# Substitutions in a minibinder against a DUF3263 protein

The target was a DUF3263 domain-containing protein from Nocardioidaceae.

Target sequence: MTEAPHSPGSADEQPGLSENEKRLLDFERSWWSAGTGRDEAVREQLGMSAADYHRAVNDLIDKPEALAYDGVLVRRLRRQRDARRTQRSKNPRS

Starting binder: PSEVEKRIIELKKKLKELKEKAKLFVKYKKQGYSEEEANKMLEKDFDILKEIDKAQESLIELNSLGNSEELEEAKKIYMEIIDILEKVEQ

Co-folded model of the target and the binder:
């Protein structure tokens, strides 16, 4: 019995996140378990500077595509970022 | 056991307690309660996400002091908690 074909609707059913962006989220979920500091692990495993990594993750967690990929992680990171900004009660950078 | 090992054992015990609370938290969330309501049903002034973050910070600190089988078990419990919480998003 063939079921009614569901058109995906939008054109690209591709994830909307690049392969590297998915690796960033997966890394963020588990980096702490390896025993090295985040910055060191980022450079060794991803080839990125800590600043580039931090910026990329902060940008990623604002994307709807990231939410679709790993909603639990993304929502947790958004809440943690909002909590940090509330505790500072200042400009994001000083 | 050394002081470091005692800290790991205590943290592992806390993680086991958090794991039980995470299961209840997910149960309440699946019943339709908000995150805030589910936390209140666990304990007064309780925030399971904050407690889990504190536990992770302790794991990271202890991991920098040395490796042990007890610490690896504690890390596994933490990851199980995260997996339990991920089921809320289903």
């Amino acid at each position: 019995m063939t079921e009614a074909p569901h058109s995906p609707g939008s054109a690209d059913e591709q994830p909307g996140l690049s392969e590297n962006e998915k690796r960033l989220l997966d890394f963020e979920r588990s980096w702490w378990s390896a025993g090295t500091g985040r910055d060191e692990a980022v450079r060794e495993q991803l080839g990125m500077s800590a600043a580039d990594y931090h910026r990329a993750v902060n940008d990623l967690i604002d994307k709807p595509e990231a939410l679709a990929y790993d909603g639990v992680l993304v929502r947790r990171l958004r809440r943690q970022r909002d909590a940090r900004r509330t505790q500072r009660s200042k400009n994001p950078r000083s | 056991p050394s002081e470091v090992e005692k800290r790991i054992i205590e943290l592992k015990k806390k993680l086991k307690e958090l794991k039980e609370k995470a299961k209840l938290f997910v149960k309440y969330k699946k019943q339709g309660y908000s995150e805030e309501e589910a936390n209140k049903m666990l304990e007064k002034d309780f925030d399971i996400l904050k407690e889990i973050d504190k536990a992770q910070e302790s794991l990271i600190e202890l991991n920098s002091l040395g490796n042990s089988e007890e610490l690896e078990e504690a890390k596994k419990i933490y990851m199980e908690i995260i997996d339990i919480l991920e089921k809320v998003e289903q």

All structures here were computed rather than measured, so every effect on binding is a prediction.

## Q56L

With Q56L on the binder, predicted affinity increased greatly over the starting design. The start had no reliable bound pose, whereas the new leucine in helix 3 settled against target W32 and R76. A nonpolar side chain probably suited the tryptophan ring and the arginine's hydrocarbon stem better than an amide did. This candidate became the baseline.

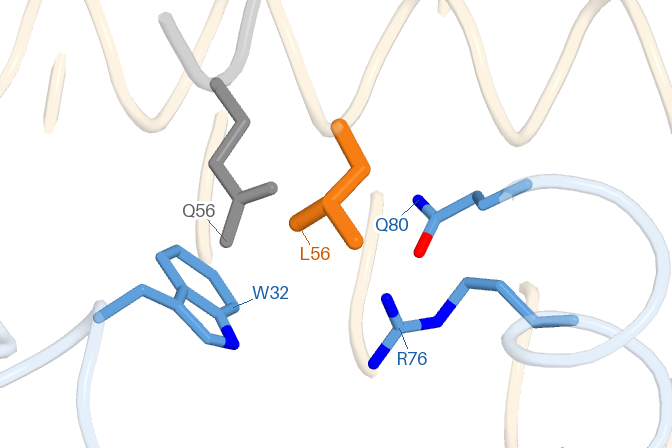
Q56L beside target W32, R76 and Q80, with the old side chain gray, the new one orange and target residues blue. The close-ups each come from a single predicted structure, whose polar contacts are dashed; the text goes by what most predictions agree on, which may be fewer bonds.

## L49D and D53E

In terms of predicted binding, L49D with D53E was a large step backward from the baseline. In helix 3, L49 had rested against target R79 while D53 formed a salt bridge to it. The candidate could not be placed confidently on the target, leaving no contacts to explain the loss.

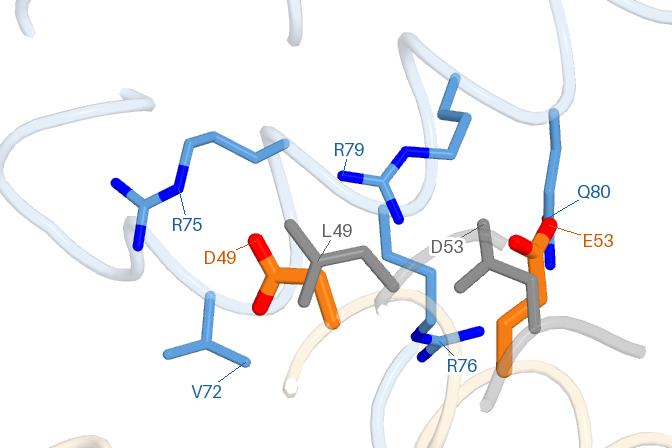
L49D and D53E near target R75, R76 and R79.

## I82T and E86N

For the I82T and E86N candidate, modeled affinity rose. In helix 4, T82 kept isoleucine's contact with target V72 and added a hydrogen bond to target R29. Binder E86 had sat near the target's negative D70; the neutral N86 hydrogen-bonded to that aspartate and to the backbone of G71 and V72, plausibly turning repulsion into attraction.

Elsewhere, binder E35 gained a salt bridge to target R75, and binder L49 shifted from target R79 to V72 and R75. Both substitutions were carried forward.

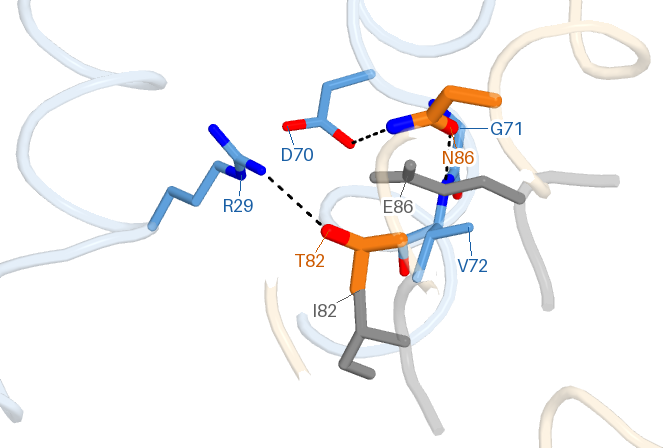
I82T and E86N with target R29, D70, G71 and V72.

## I52L, V88A and E89I

With I52L, V88A and E89I on the binder, computed affinity increased. Position 52 still only grazed target V72, and position 88 still made no lasting contact. In the terminal loop, I89 stayed against target G71 but gave up glutamate's salt bridge to R75, while binder K50 gained contact with target R79. These changes did not clearly explain the gain. All three substitutions entered the baseline.

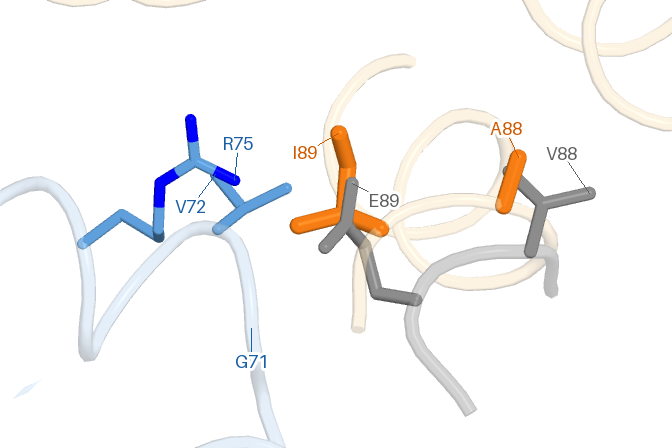
V88A and E89I with target G71, V72 and R75.

## I60F, N63R and I89Y

For predicted binding, the combination of I60F, N63R and I89Y was a step backward. In helix 3, F60 met target W31 instead of W32, and R63 extended its backbone hydrogen bonding to target A34 and T36. Binder Y89 left target G71 for V72 and R75. Salt bridges also rearranged, so the larger side chains may have shifted the overall fit.

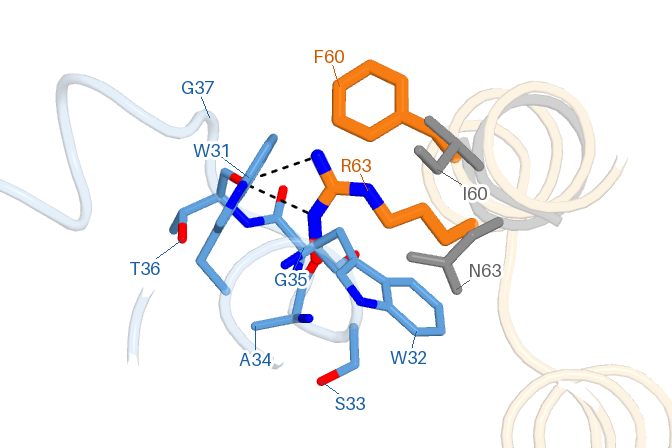
I60F and N63R along target residues W31 through G37.

## D53N, N63Q and K75Y

For the D53N, N63Q and K75Y candidate, expected affinity fell sharply. Neutralizing binder D53 removed its salt bridge to target R79. Binder Q63 bonded to the backbone of target S33 instead of W32, while binder Y75 lost lysine's bond to S33. Binder Y78 and M79 also came away from target W32, so the damage may have had several sources.

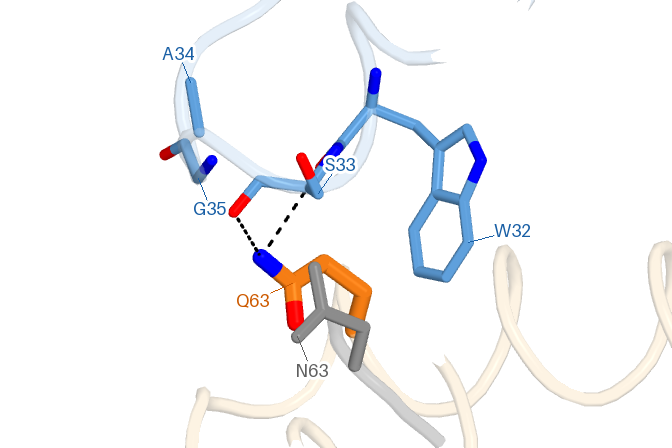
N63Q beside target W32, S33, A34 and G35.

## K75R and Y78P

With K75R and Y78P on the binder, predicted affinity decreased. The new arginine touched target S33 but lost lysine's hydrogen bond there and its contact with W32. Binder P78 still met W32, but proline lacks the backbone hydrogen that a helix relies on and may have distorted helix 4.

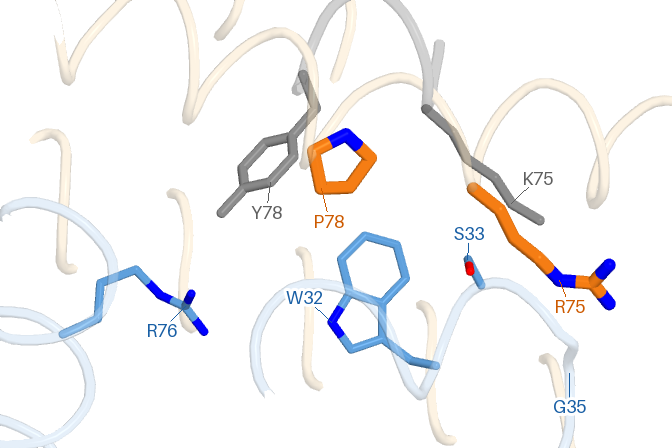
K75R and Y78P near target W32 and S33.

## L49Y

In modeled binding, L49Y was a step down from the baseline. Tyrosine lay against target V72 and R75 just as leucine had, so the contacts offered no explanation. The broad, rigid ring may have fitted less comfortably.

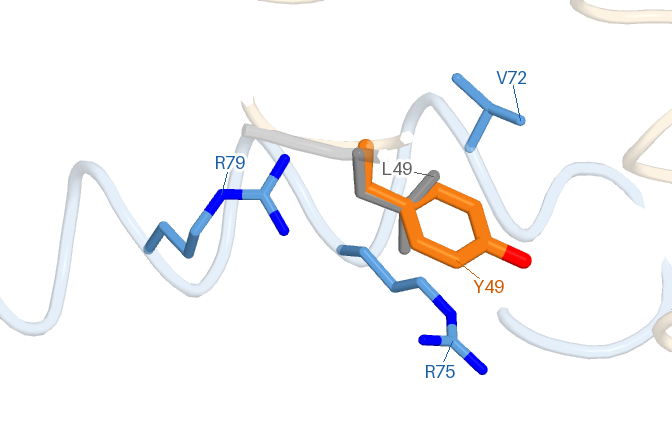
L49Y with target V72, R75 and R79.

## L49W, K50D and M79D

For the L49W, K50D and M79D candidate, computed affinity fell steeply. Binder W49 added contact with target R79, which binder D50 now only brushed. In helix 4, M79 had lain across target R29, S30 and W32, with a backbone hydrogen bond to R29. Aspartate replaced all that with a salt bridge to R29, probably a poor trade, though its effect was not isolated.

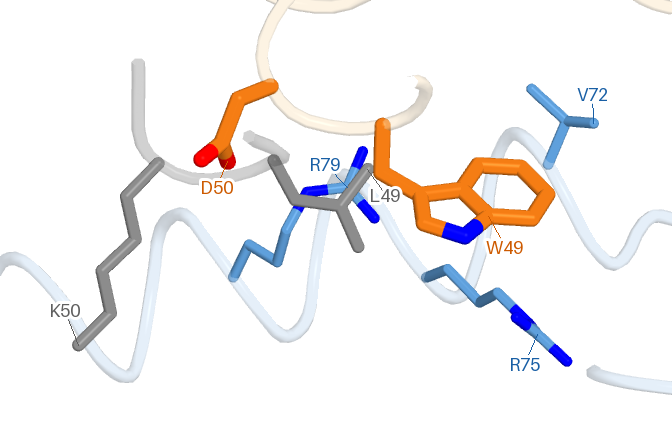
L49W and K50D near target V72, R75 and R79.

## L49H and N86D

With L49H and N86D on the binder, predicted affinity decreased greatly. The histidine left target V72 and R75 for R79. The aspartate, although nearly asparagine's shape, lost the hydrogen bonds to target D70, G71 and V72 and brought a negative charge near D70, where it was likely repelled.

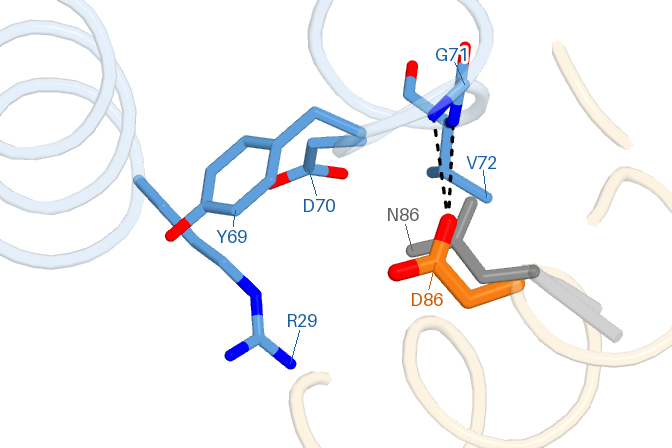
N86D beside target D70, G71 and V72.

## N63Q and N86E

In terms of expected binding, N63Q with N86E was a setback. Binder Q63 kept the backbone bond to target W32 and added one to G35. Binder E86, however, lost asparagine's hydrogen bonds and put an acid back beside target D70, making it the likelier cause.

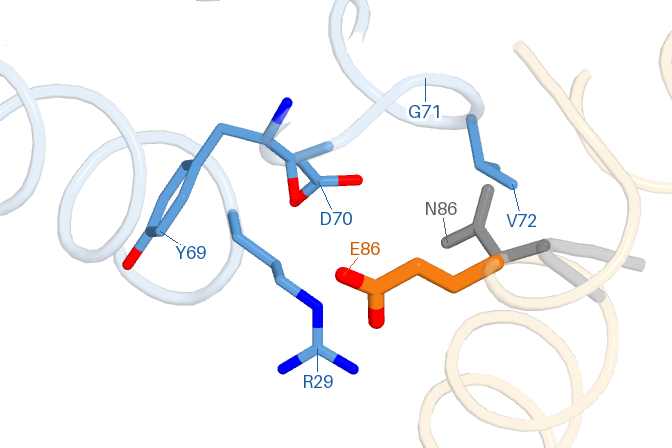
N86E beside target D70, G71 and V72.

## E35P, T82I and D83S

For the E35P, T82I and D83S candidate, modeled affinity fell. Proline in helix 2 removed the salt bridge to target R75. Binder I82 still touched target V72, but target R29 lost both its hydrogen bond from position 82 and its salt bridge from position 83. Any of these losses could have contributed.

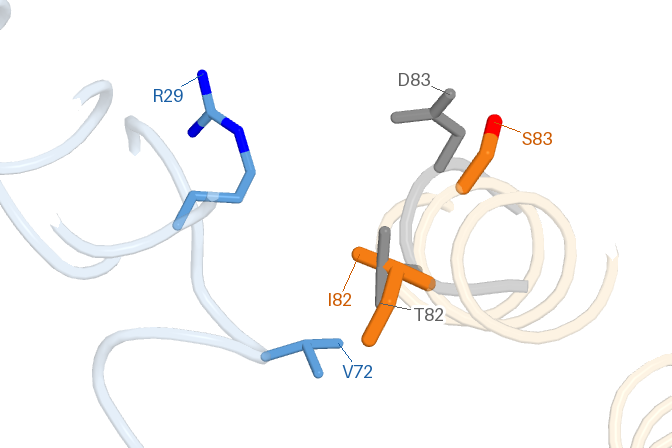
T82I and D83S with target R29 and V72.

## L56F and N63Q

With L56F and N63Q on the binder, predicted affinity roughly matched the baseline. Phenylalanine covered target W32 and R76 as leucine had, suggesting room for a larger nonpolar group. Glutamine preserved the backbone bond to target W32 and also touched G35. Neither was carried forward.

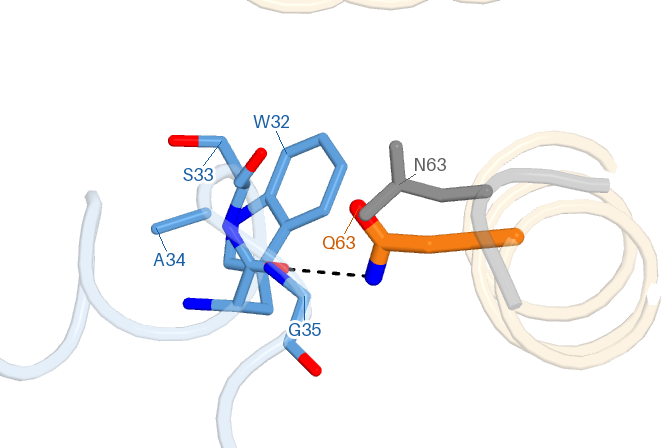
N63Q near target W32, S33, A34 and G35.

## K75L

For computed binding, K75L was a step backward. Leucine in helix 4 still touched target W32 but lost the contact and backbone hydrogen bond with S33, and binder M79 slipped off W32. Lysine apparently did two jobs, offering a greasy stem and a hydrogen-bonding tip.

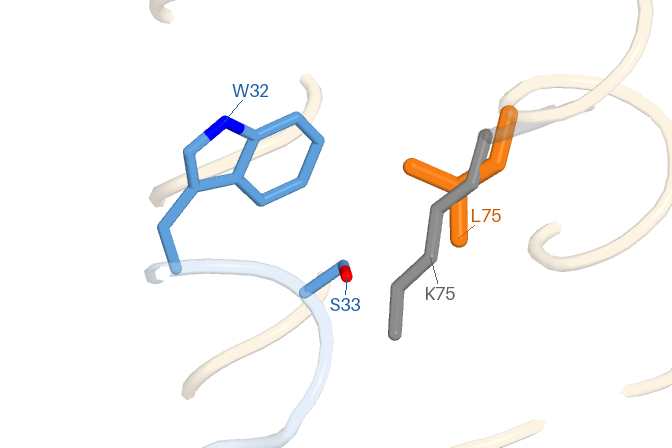
K75L beside target W32 and S33.

## L56F and D83N

For the L56F and D83N candidate, expected affinity stayed about level. Phenylalanine again met target W32 and R76. Binder N83 replaced the salt bridge to target R29 with a hydrogen bond, hinting that a neutral partner could serve, although a new bond from binder E57 to target Q80 may have compensated. The baseline stood.

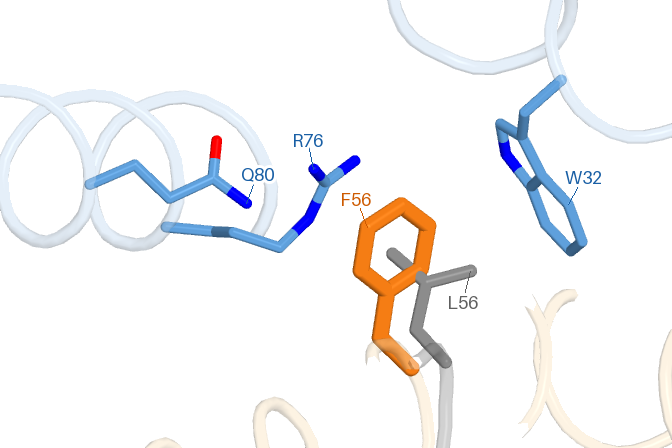
L56F with target W32, R76 and Q80.

## L85H and N86R

With L85H and N86R on the binder, modeled affinity decreased sharply. Both helix 4 positions had nestled against target V72 and now only skimmed it. The hydrogen bonds of binder N86 vanished, as did the bridge from binder D83 to target R29. The new arginine formed no salt bridge with target D70, perhaps because it was too long for the site.

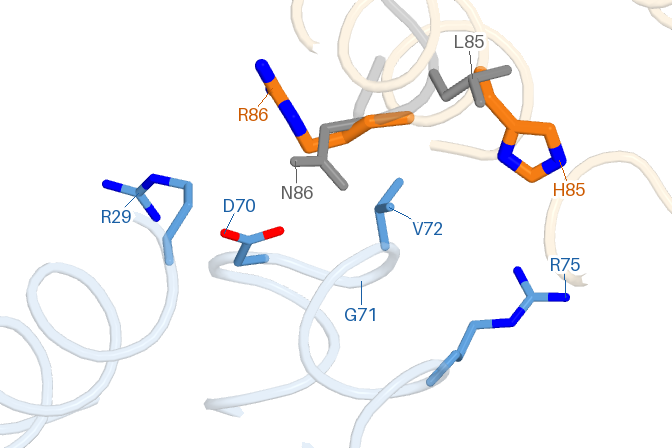
L85H and N86R near target D70, V72 and R75.

## K16E and E43G

In terms of predicted binding, K16E with E43G was neither a clear gain nor a loss. Binder position 16 in helix 1 and position 43 in a loop made no persistent target contact before or after, which probably explained the indifference. Neither substitution was kept.

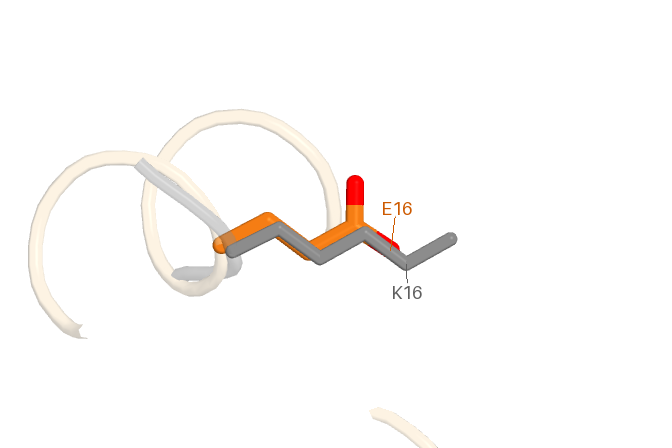
K16E, with no target residue close enough to draw.

## E35Q and L49E

For the E35Q and L49E candidate, computed affinity held roughly steady. Binder Q35 lost the salt bridge to target R75, while binder E49 gave up target V72 but bridged to both R75 and R79. Binder K50 also lost touch with R79. Gains and losses may have canceled, and the baseline was unchanged.

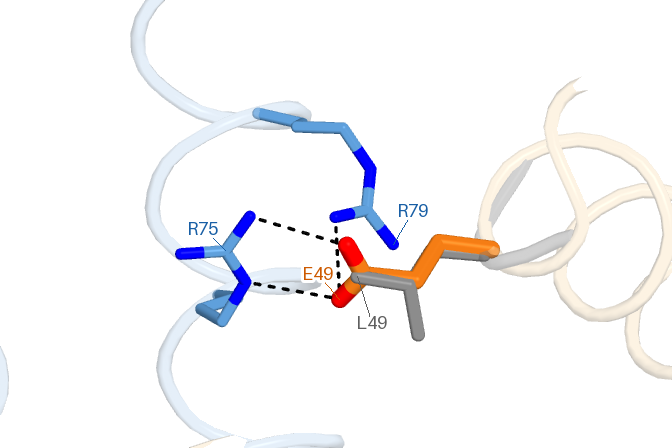
L49E with target R75 and R79, the old binder superimposed on the new pose.

## L49Y, D53E and L56D

With L49Y, D53E and L56D on the binder, predicted affinity decreased greatly. Positions 49 and 53 kept their partners, but D56 abandoned target W32 and formed a salt bridge with R76. Binder Y78 and M79 lost W32 too. Weaker packing around that tryptophan probably mattered, though L49Y had also been unfavorable alone.

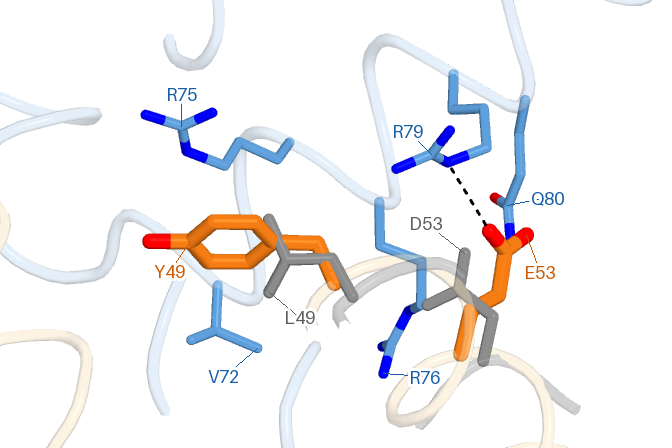
L49Y and D53E near target V72, R75, R76 and R79.

## The best design

The best design carried I52L, Q56L, I82T, E86N, V88A and E89I. It had a confidently modeled interface and was predicted to bind far better than the start.

Final binder: PSEVEKRIIELKKKLKELKEKAKLFVKYKKQGYSEEEANKMLEKDFDILKELDKALESLIELNSLGNSEELEEAKKIYMEITDILNKAIQ

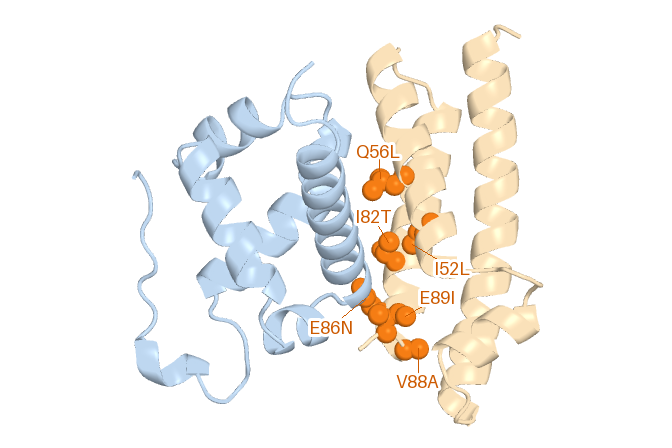
The final complex, with the target pale blue, the binder pale orange and side chains that differ from the start as orange spheres.

## What this target wants

The predictions favored nonpolar packing around target W32, supplied by binder L56, L59, I60, Y78 and M79 on helices 3 and 4. Position 56 gave the clearest evidence: leucine far outperformed glutamine, and phenylalanine appeared acceptable. Nearby, binder N63 and K75 hydrogen-bonded to the target backbone, with glutamine apparently tolerated at 63 and lysine preferred at 75.

Around target D70, G71 and V72, the models favored a compact, neutral asparagine at binder position 86, flanked by nonpolar L85 and I89. Target R29 was best served by polar partners: threonine at 82 and aspartate, or possibly asparagine, at 83. Target R75 and R79 paired with binder acids E35 and D53, while position 49 took leucine or, alongside E35Q, glutamate.

The predictions argued against either charge at binder position 86, aromatic rings at 49, prolines in the contacting helices, and aspartate in place of the packing residues at 56 or 79. Most of these warnings came from combined substitutions, so they were less certain than the isolated results for L49Y and K75L.